Client: The target is a DUF4952 domain-containing protein from Flavobacteriaceae.

Its sequence: MKHIFLFLTLFILYSCTNKSIECGDLLRRYGEKTQKIEFIDCEKGKGQTVLQAKYKVLGSNSEEIENFLIKKYGIGKLKFTCCGWESTNGYIKNAELLKINPNYILEISMYANAEKENLKGENYLELDKSKVVFYVIVKLLDV

The starting minibinder: RNALLRLRDPDTGEILLIPVTAPPGARPEDTRNVTVDPAYRPLVDRLIDEEGWEPELVFLDDLQ

The predicted pose of the binder on its target:
Amino acid sequence: MKHIFLFLTLFILYSCTNKSIECGDLLRRYGEKTQKIEFIDCEKGKGQTVLQAKYKVLGSNSEEIENFLIKKYGIGKLKFTCCGWESTNGYIKNAELLKINPNYILEISMYANAEKENLKGENYLELDKSKVVFYVIVKLLDV
Amino acid sequence: RNALLRLRDPDTGEILLIPVTAPPGARPEDTRNVTVDPAYRPLVDRLIDEEGWEPELVFLDDLQ
Repeated sequence: MKHIFLFLTLFILYSCTNKSIECGDLLRRYGEKTQKIEFIDCEKGKGQTVLQAKYKVLGSNSEEIENFLIKKYGIGKLKFTCCGWESTNGYIKNAELLKINPNYILEISMYANAEKENLKGENYLELDKSKVVFYVIVKLLDV
Repeated sequence: RNALLRLRDPDTGEILLIPVTAPPGARPEDTRNVTVDPAYRPLVDRLIDEEGWEPELVFLDDLQ
């Protein structure tokens, strides 16, 4: 009986990732998400990034979603650079995540790559946000 | 007030985020007047003063 408890305790410690967060739709679980922010995938990150979830936003919805993320999470307004549209980072605090690890915070940003979103027959000076596919990245950070 | 000290390597773009406490009324550029875990102090000082990493404060008290 005590020997079995000792082994079970060792197995639990060996599997002691019971507080780990599964990769998936982080924004749906820990934030506020509209149906116009479509989950694509999630992968393990590097450094302080534990997990990274990627989402698609159709260009026709991009202005609405940009404004939502600015107001809700504090991203910077999308700015066109040499390589596409990008925002600065916003942040999401979540009580459920903080109970697991007080150093957890979500980081959110929005971007589009101008090269990949280039439409046939158009140049970048005529590129309309409504015709470009945007992405939202949500990172679980351990800071 | 709770914040992150965001350190950015201008050569590679690498980011390191360090929890800090900033005084009331601190601005994002007021990176010198923050309290950081003493264990991080040598690293922070080396990155900023010797390796030229760019510091900025990200304030967490505005989050929902």

Consultant: All the structures and binding outcomes here come from computation rather than experimental measurement.

Client: The first step is R1P/D61R. Neither Arg1 nor Asp61, both in binder loops, has a steady contact with the target. What happens?

Consultant: The variant ranks far higher and becomes the best design so far. The binder shifts, and its Arg61 hydrogen-bonds to the backbone of target Lys71, rests against Tyr73 and Ile92, and pairs backbone to backbone with Tyr91 and Lys93. Pro1 only grazes Lys93. Binder Leu4 gains contact with Tyr91, while Leu60 takes over from Leu63 against Tyr91 and Lys93. The backbone pairing probably helps, but neither substitution can be credited alone.

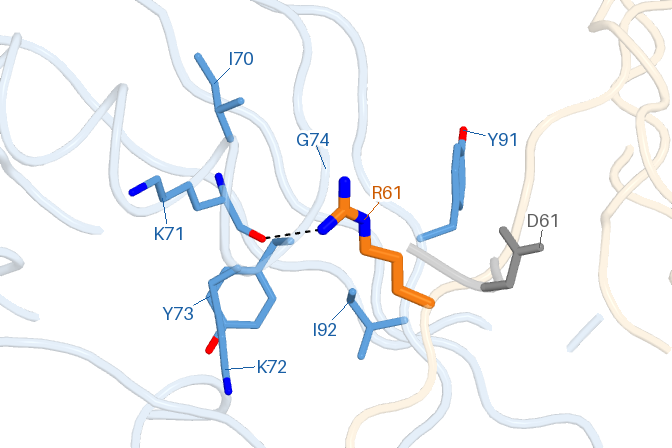
D61R near target Lys71, Tyr73, Tyr91 and Ile92, with the old binder laid onto the new pose, the old side chain gray, the new one orange and target residues blue. Each close-up shows one of several predicted models, with close polar atoms joined by dashes; the discussion ignores those that don't recur across predictions.

Client: Leu16, in the binder's second strand, just brushes target Gln48. How does L16Y do?

Consultant: It is predicted to bind far worse, so Leu16 stays. The variant cannot be placed reliably on the target. An aromatic ring may be too bulky here, though there are no contacts to confirm that.

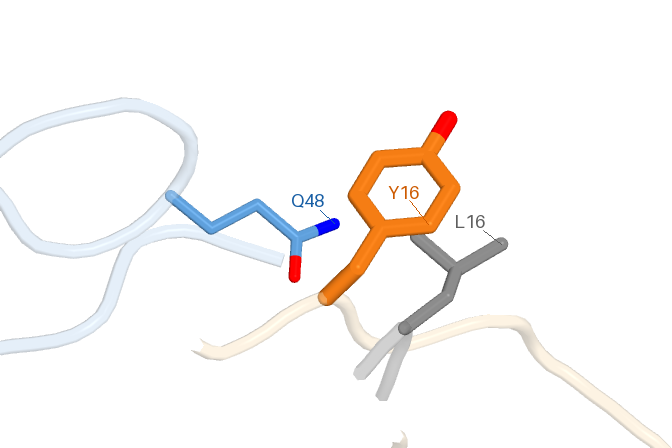
L16Y beside target Gln48.

Client: What about Y40R? Tyr40, in the binder's first helix, makes no consistent target contact.

Consultant: This ranks better and is carried forward. Arg40 hydrogen-bonds to the backbone of Val143, the last residue of the target sequence. Binder Leu16 also settles against target Gln48, and binder Asp62 forms a salt bridge with target Lys93. Arginine's long reach and hydrogen-bond donors probably suit this end of the target chain.

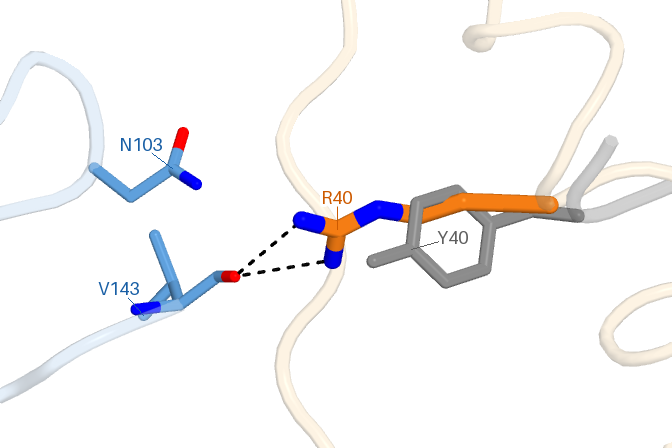
Y40R with target Asn103 and Val143.

Client: L17R/P19I changes the binder's second strand. Leu17 and Pro19 both lie against target Val143, and the Leu17 backbone hydrogen-bonds to target Gln48. What is the result?

Consultant: The pair ranks far lower than the best design so far and is dropped. Arg17 keeps the Gln48 bond, forms a salt bridge with target Glu107 and touches Leu141 and Val143. Ile19 meets Val143 through both side chain and backbone. However, binder Arg61 loses its backbone pairing and Asp62 its salt bridge. Those losses in the loop may outweigh the local gains.

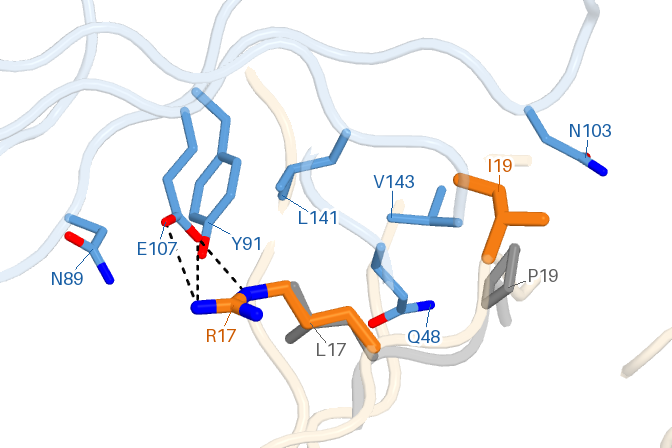
L17R/P19I with target Gln48, Glu107, Leu141 and Val143.

Client: Binder Leu16 now rests on target Gln48. What does L16I do?

Consultant: The ranking is about the same, and leucine is retained. Ile16 only skims Gln48, which suggests that close packing there contributes little.

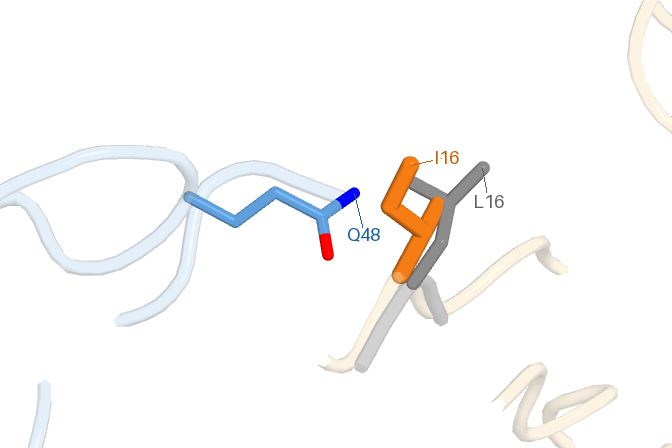
L16I beside target Gln48.

Client: In the best design so far, the backbone of binder Pro1 hydrogen-bonds to target Lys93. And with P1E?

Consultant: Predicted binding is worse, so Pro1 remains. Glu1 has no lasting target contact, and the salt bridge from binder Asp62 to Lys93 disappears too. Losing these links to the lysine is a plausible cause.

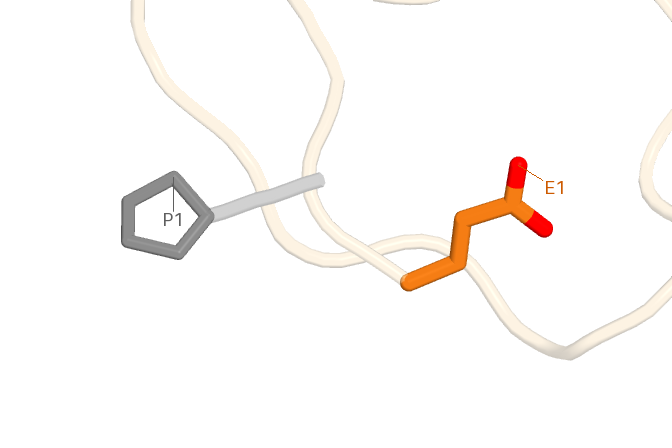
P1E with the old binder laid onto the new pose and no target residue close enough to draw.

Client: How does L17F/P19A fare? Both original binder residues touch target Val143, and Leu17 has its backbone bond to Gln48.

Consultant: It ranks about level with the best design so far and is not adopted. Phe17 keeps that bond and spreads across target Gln48, Tyr91, Leu141 and Val143, while Ala19 hardly reaches Val143. The larger ring may make up for the smaller neighbour, or both changes may matter little.

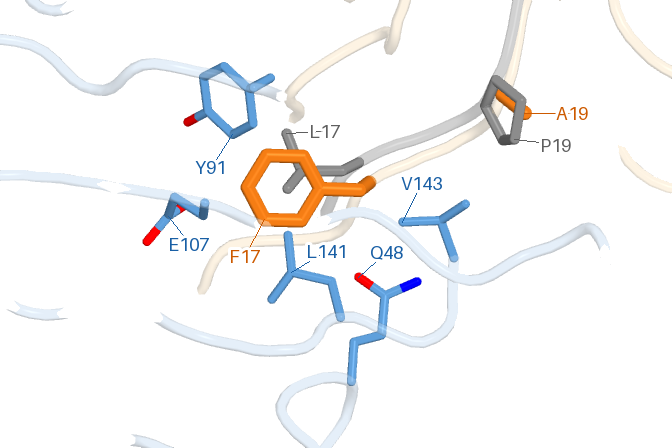
L17F/P19A with target Gln48, Tyr91, Leu141 and Val143.

Client: Binder Leu63, in a loop, now sits against target Tyr73 and Ile92 and shares a backbone hydrogen bond with Lys93. What comes of L63Y?

Consultant: There is no real change in rank, and Leu63 stays. Tyr63 preserves those contacts, reaches target Tyr30 and Gly31, and adds hydrogen bonds to the backbones of Glu32 and Ala95. The contacts it shares with leucine appear to be enough.

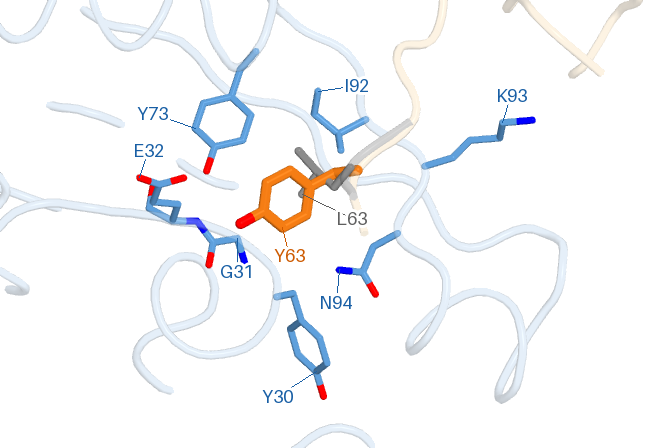
L63Y among target Tyr30, Gly31, Glu32, Tyr73 and Ile92.

Client: Leu4, in the binder's first strand, contacts target Tyr91 and Val143. Where does L4K land?

Consultant: Far lower in the ranking, so it is set aside. No dependable binding arrangement emerges. Leucine covers a largely nonpolar patch, and burying lysine's charge there would probably be costly.

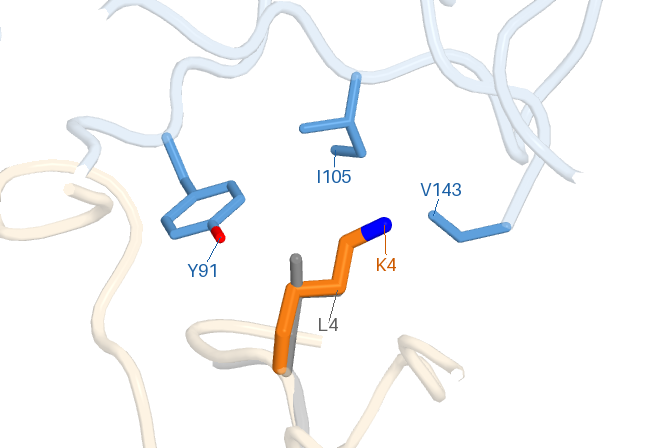
L4K laid onto the earlier design's pose, near target Tyr91, Ile105 and Val143.

Client: The next step is F59V/L63Y. Phe59, in the binder's third strand, grazes target Tyr91, while Leu63 contacts target Tyr73, Ile92 and Lys93. How does it compare?

Consultant: It is predicted to bind about as well, and neither substitution is kept. Val59 also just grazes Tyr91. Tyr63 holds the old contacts and adds target Gly31 and the Glu32 backbone. Position 59 seems peripheral enough to do without its ring.

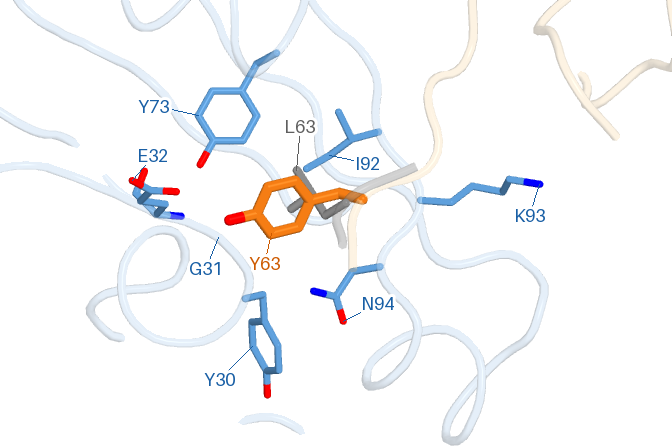
L63Y from F59V/L63Y, with target Gly31, Glu32, Tyr73, Ile92 and Lys93.

Client: What about L17P, where binder Leu17 touches target Val143 and bonds through its backbone to Gln48?

Consultant: This ranks far worse and is discarded. The prediction gives no trustworthy placement for the binder. Proline lacks a backbone amide hydrogen and fits poorly within strands, so it may break the Gln48 bond or distort the strand itself.

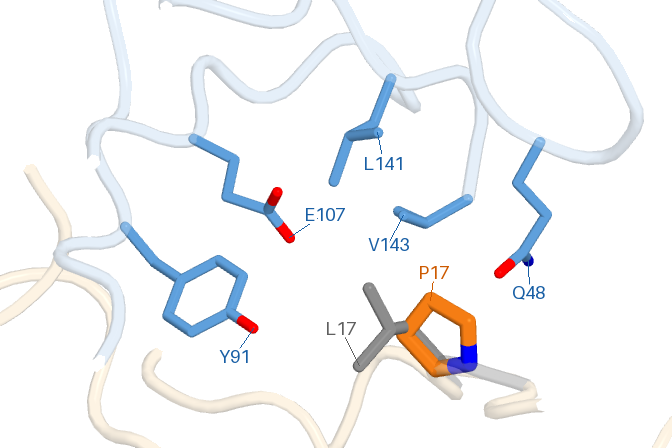
L17P laid onto the earlier design's pose, near target Gln48, Leu141 and Val143.

Client: P1Y/L17K replaces binder Pro1, bonded to target Lys93, and Leu17, which contacts target Gln48 and Val143. What do the predictions say?

Consultant: The variant ranks lower, leaving the best design so far in place. Both positions keep their backbone bonds, and Tyr1 adds a hydrogen bond to the backbone of target Pro102. Lys17 forms a salt bridge with target Glu107 but leaves Val143. As with L17R/P19I, binder Arg61 loses its backbone pairing and Asp62 its salt bridge. Reaching for Glu107 may pull that loop out of position, although neither step isolates the charge at 17.

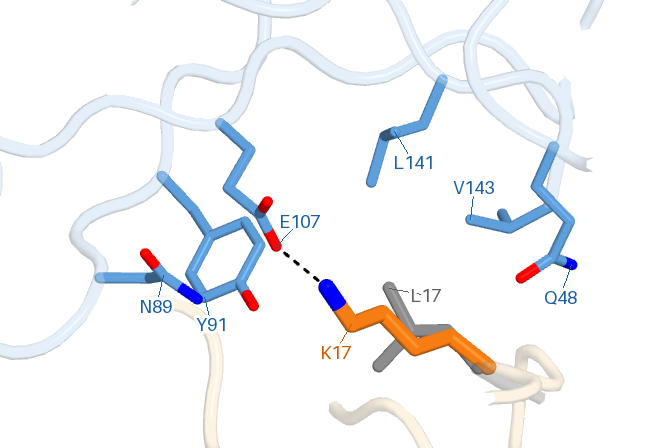
L17K with target Gln48, Glu107 and Val143.

Client: And L17Y/R40M? Binder Leu17 meets target Gln48 and Val143, and Arg40 hydrogen-bonds to the Val143 backbone.

Consultant: The rank is essentially unchanged, so Leu17 and Arg40 stay. Tyr17 keeps the Gln48 bond, hydrogen-bonds to target Tyr91 and Glu107, and lies against Tyr91, Leu141 and Val143. Met40 makes no steady contact. Gains at 17 may offset the loss at 40. Here an uncharged side chain reaches Glu107 with the binder's loop pairing intact.

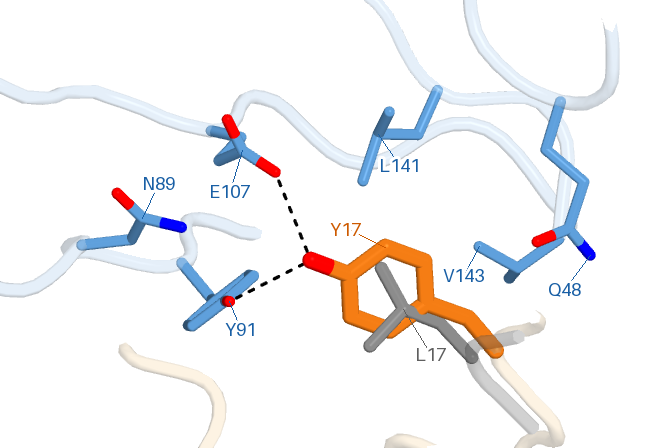
L17Y with target Gln48, Tyr91, Glu107, Leu141 and Val143.

Client: How about F59L/L63F? Binder Phe59 lightly touches target Tyr91, and Leu63 engages target Tyr73, Ile92 and Lys93.

Consultant: Predicted binding is much the same, and the pair is not taken forward. Leu59 remains marginal, while Phe63 keeps leucine's contacts and extends to target Gly31 and Glu32. Again there seems to be room for a ring at 63, with no evident reward.

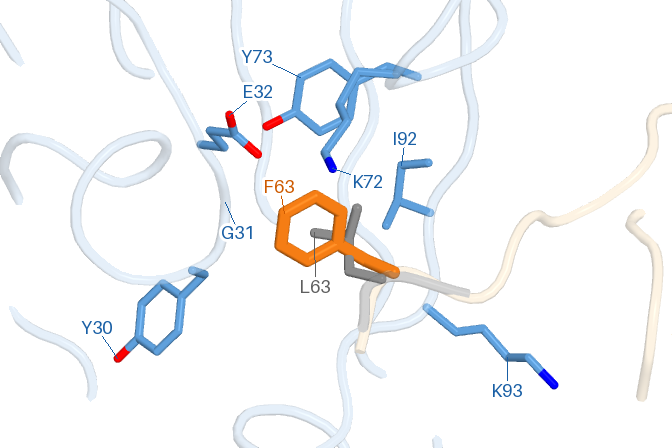
L63F among target Gly31, Glu32, Tyr73, Ile92 and Lys93.

Client: Binder Pro1 and Leu63 both make backbone bonds to target Lys93, with Leu63 also against Tyr73 and Ile92. What does P1I/L63I give?

Consultant: It ranks alongside the best design so far without replacing it. The isoleucines reproduce all those contacts. This suggests that proline itself is not essential at position 1, and that 63 accepts a differently branched nonpolar side chain.

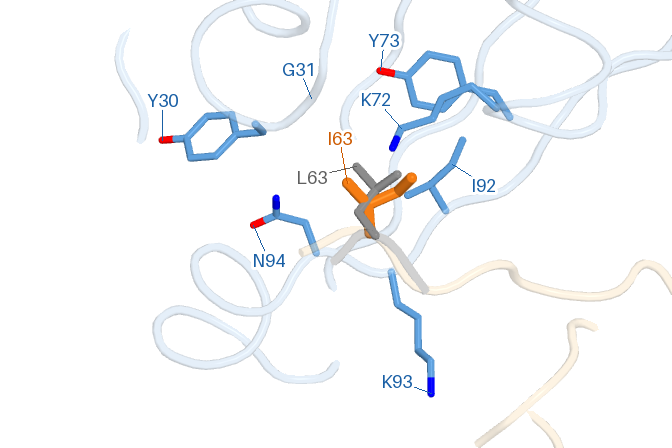
L63I with target Tyr73, Ile92 and Lys93.

Client: In L4F/R40L, the outgoing binder Leu4 lies on target Tyr91 and Val143, and Arg40 bonds to the Val143 backbone. How does this step turn out?

Consultant: It is predicted to bind far worse and is rejected. Phe4 touches target Ile105 and Val143 but no longer Tyr91, and Leu40 has no stable contact. Binder Arg6 gains a hydrogen bond to Tyr91, yet Pro1 lets go of target Lys93 and Pro19 of Val143. The ring may disturb the fit just as the arginine's bond is removed, but their effects cannot be separated.

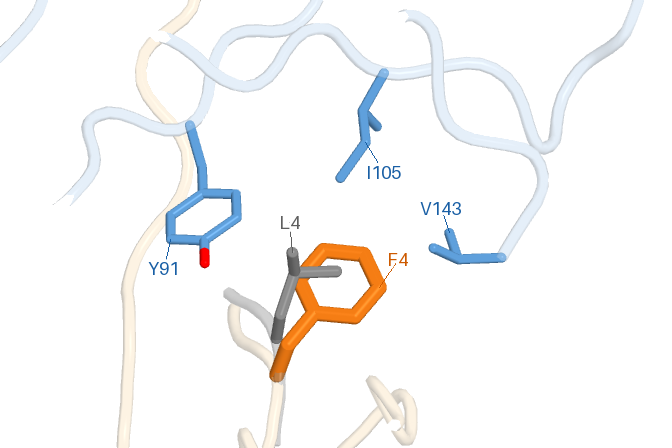
L4F with target Tyr91, Ile105 and Val143.

Client: What happens with L17N/P19V, replacing the binder's Leu17 and Pro19 against target Val143?

Consultant: That ranks worse, so both originals remain. Asn17 keeps the backbone bond to target Gln48, adds further hydrogen bonding to it and still touches Val143, while Val19 scarcely reaches Val143. Since reduced contact at 19 is tolerated alongside Phe17, a small polar residue at 17 may leave too little nonpolar coverage overall.

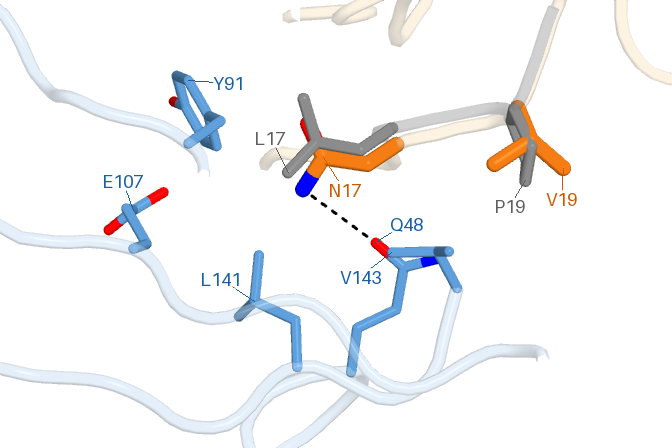
L17N/P19V with target Gln48, Leu141 and Val143.

Client: And I15L/R61M? Ile15, in the binder's second strand, brushes target Gln48. Binder Arg61 bonds to the target's Lys71 backbone, touches Tyr73 and Gly74, and pairs with the backbones of Tyr91 and Lys93.

Consultant: It ranks about the same and is not kept. Leu15 still only brushes Gln48. Met61 loses Lys71 and Gly74 but retains Tyr73 and the backbone pairing, so those retained contacts probably matter more than arginine's charge.

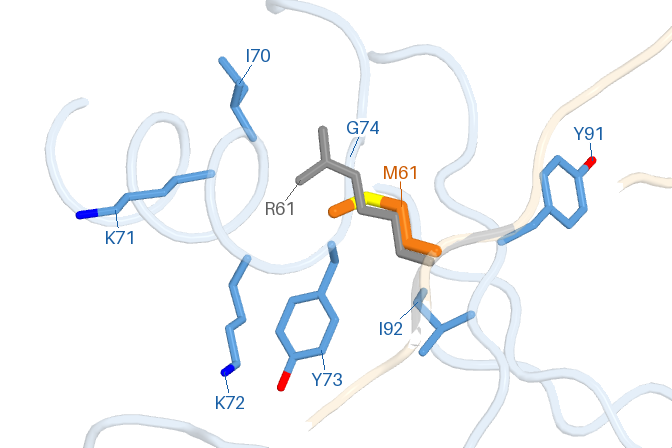
R61M with target Lys71, Tyr73, Gly74 and Tyr91.

Client: Which design comes out best overall?

Consultant: The one carrying R1P/Y40R/D61R, which ranks far higher than the start and has a confidently predicted interface.

Its sequence: PNALLRLRDPDTGEILLIPVTAPPGARPEDTRNVTVDPARRPLVDRLIDEEGWEPELVFLRDLQ

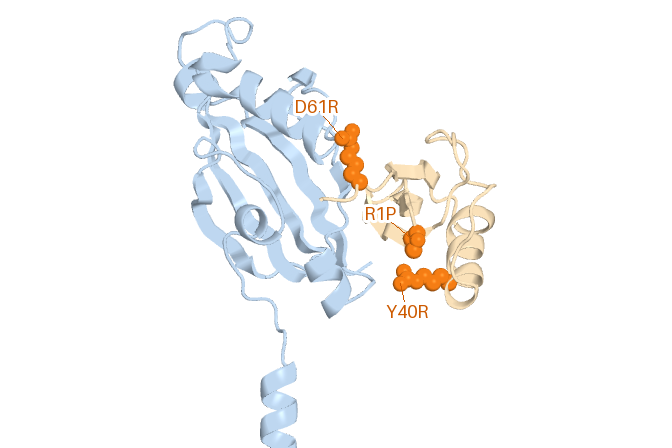
The whole final complex, with the target pale blue, the binder pale orange and the side chains changed by R1P/Y40R/D61R as orange spheres.

Client: So what does this target want from a binder?

Consultant: The predictions favor nonpolar cover around target Tyr91, Ile105 and Val143, supplied by binder Leu4, Leu17, Pro19, Val58 and Leu60. Position 17 also needs its backbone bond to target Gln48, and accepts phenylalanine or tyrosine in the combinations tried. At 40, arginine is favored over tyrosine and reaches the Val143 backbone.

They also favor a binder loop paired with the backbones of target Tyr91 and Lys93. That goes with a long side chain at 61, arginine or methionine, against target Tyr73, and an aliphatic or aromatic residue at 63 against Tyr73 and Ile92. Binder Asp62 and the backbone of position 1 hold Lys93.

The substitutions to avoid are lysine at 4, tyrosine at 16, proline at 17 and glutamate at 1. Positive charge or asparagine at 17 and the L4F/R40L combination are also disfavored, though that evidence comes from paired changes. An added salt bridge or hydrogen bond does not improve predicted binding when the loop pairing or nonpolar cover is lost along with it.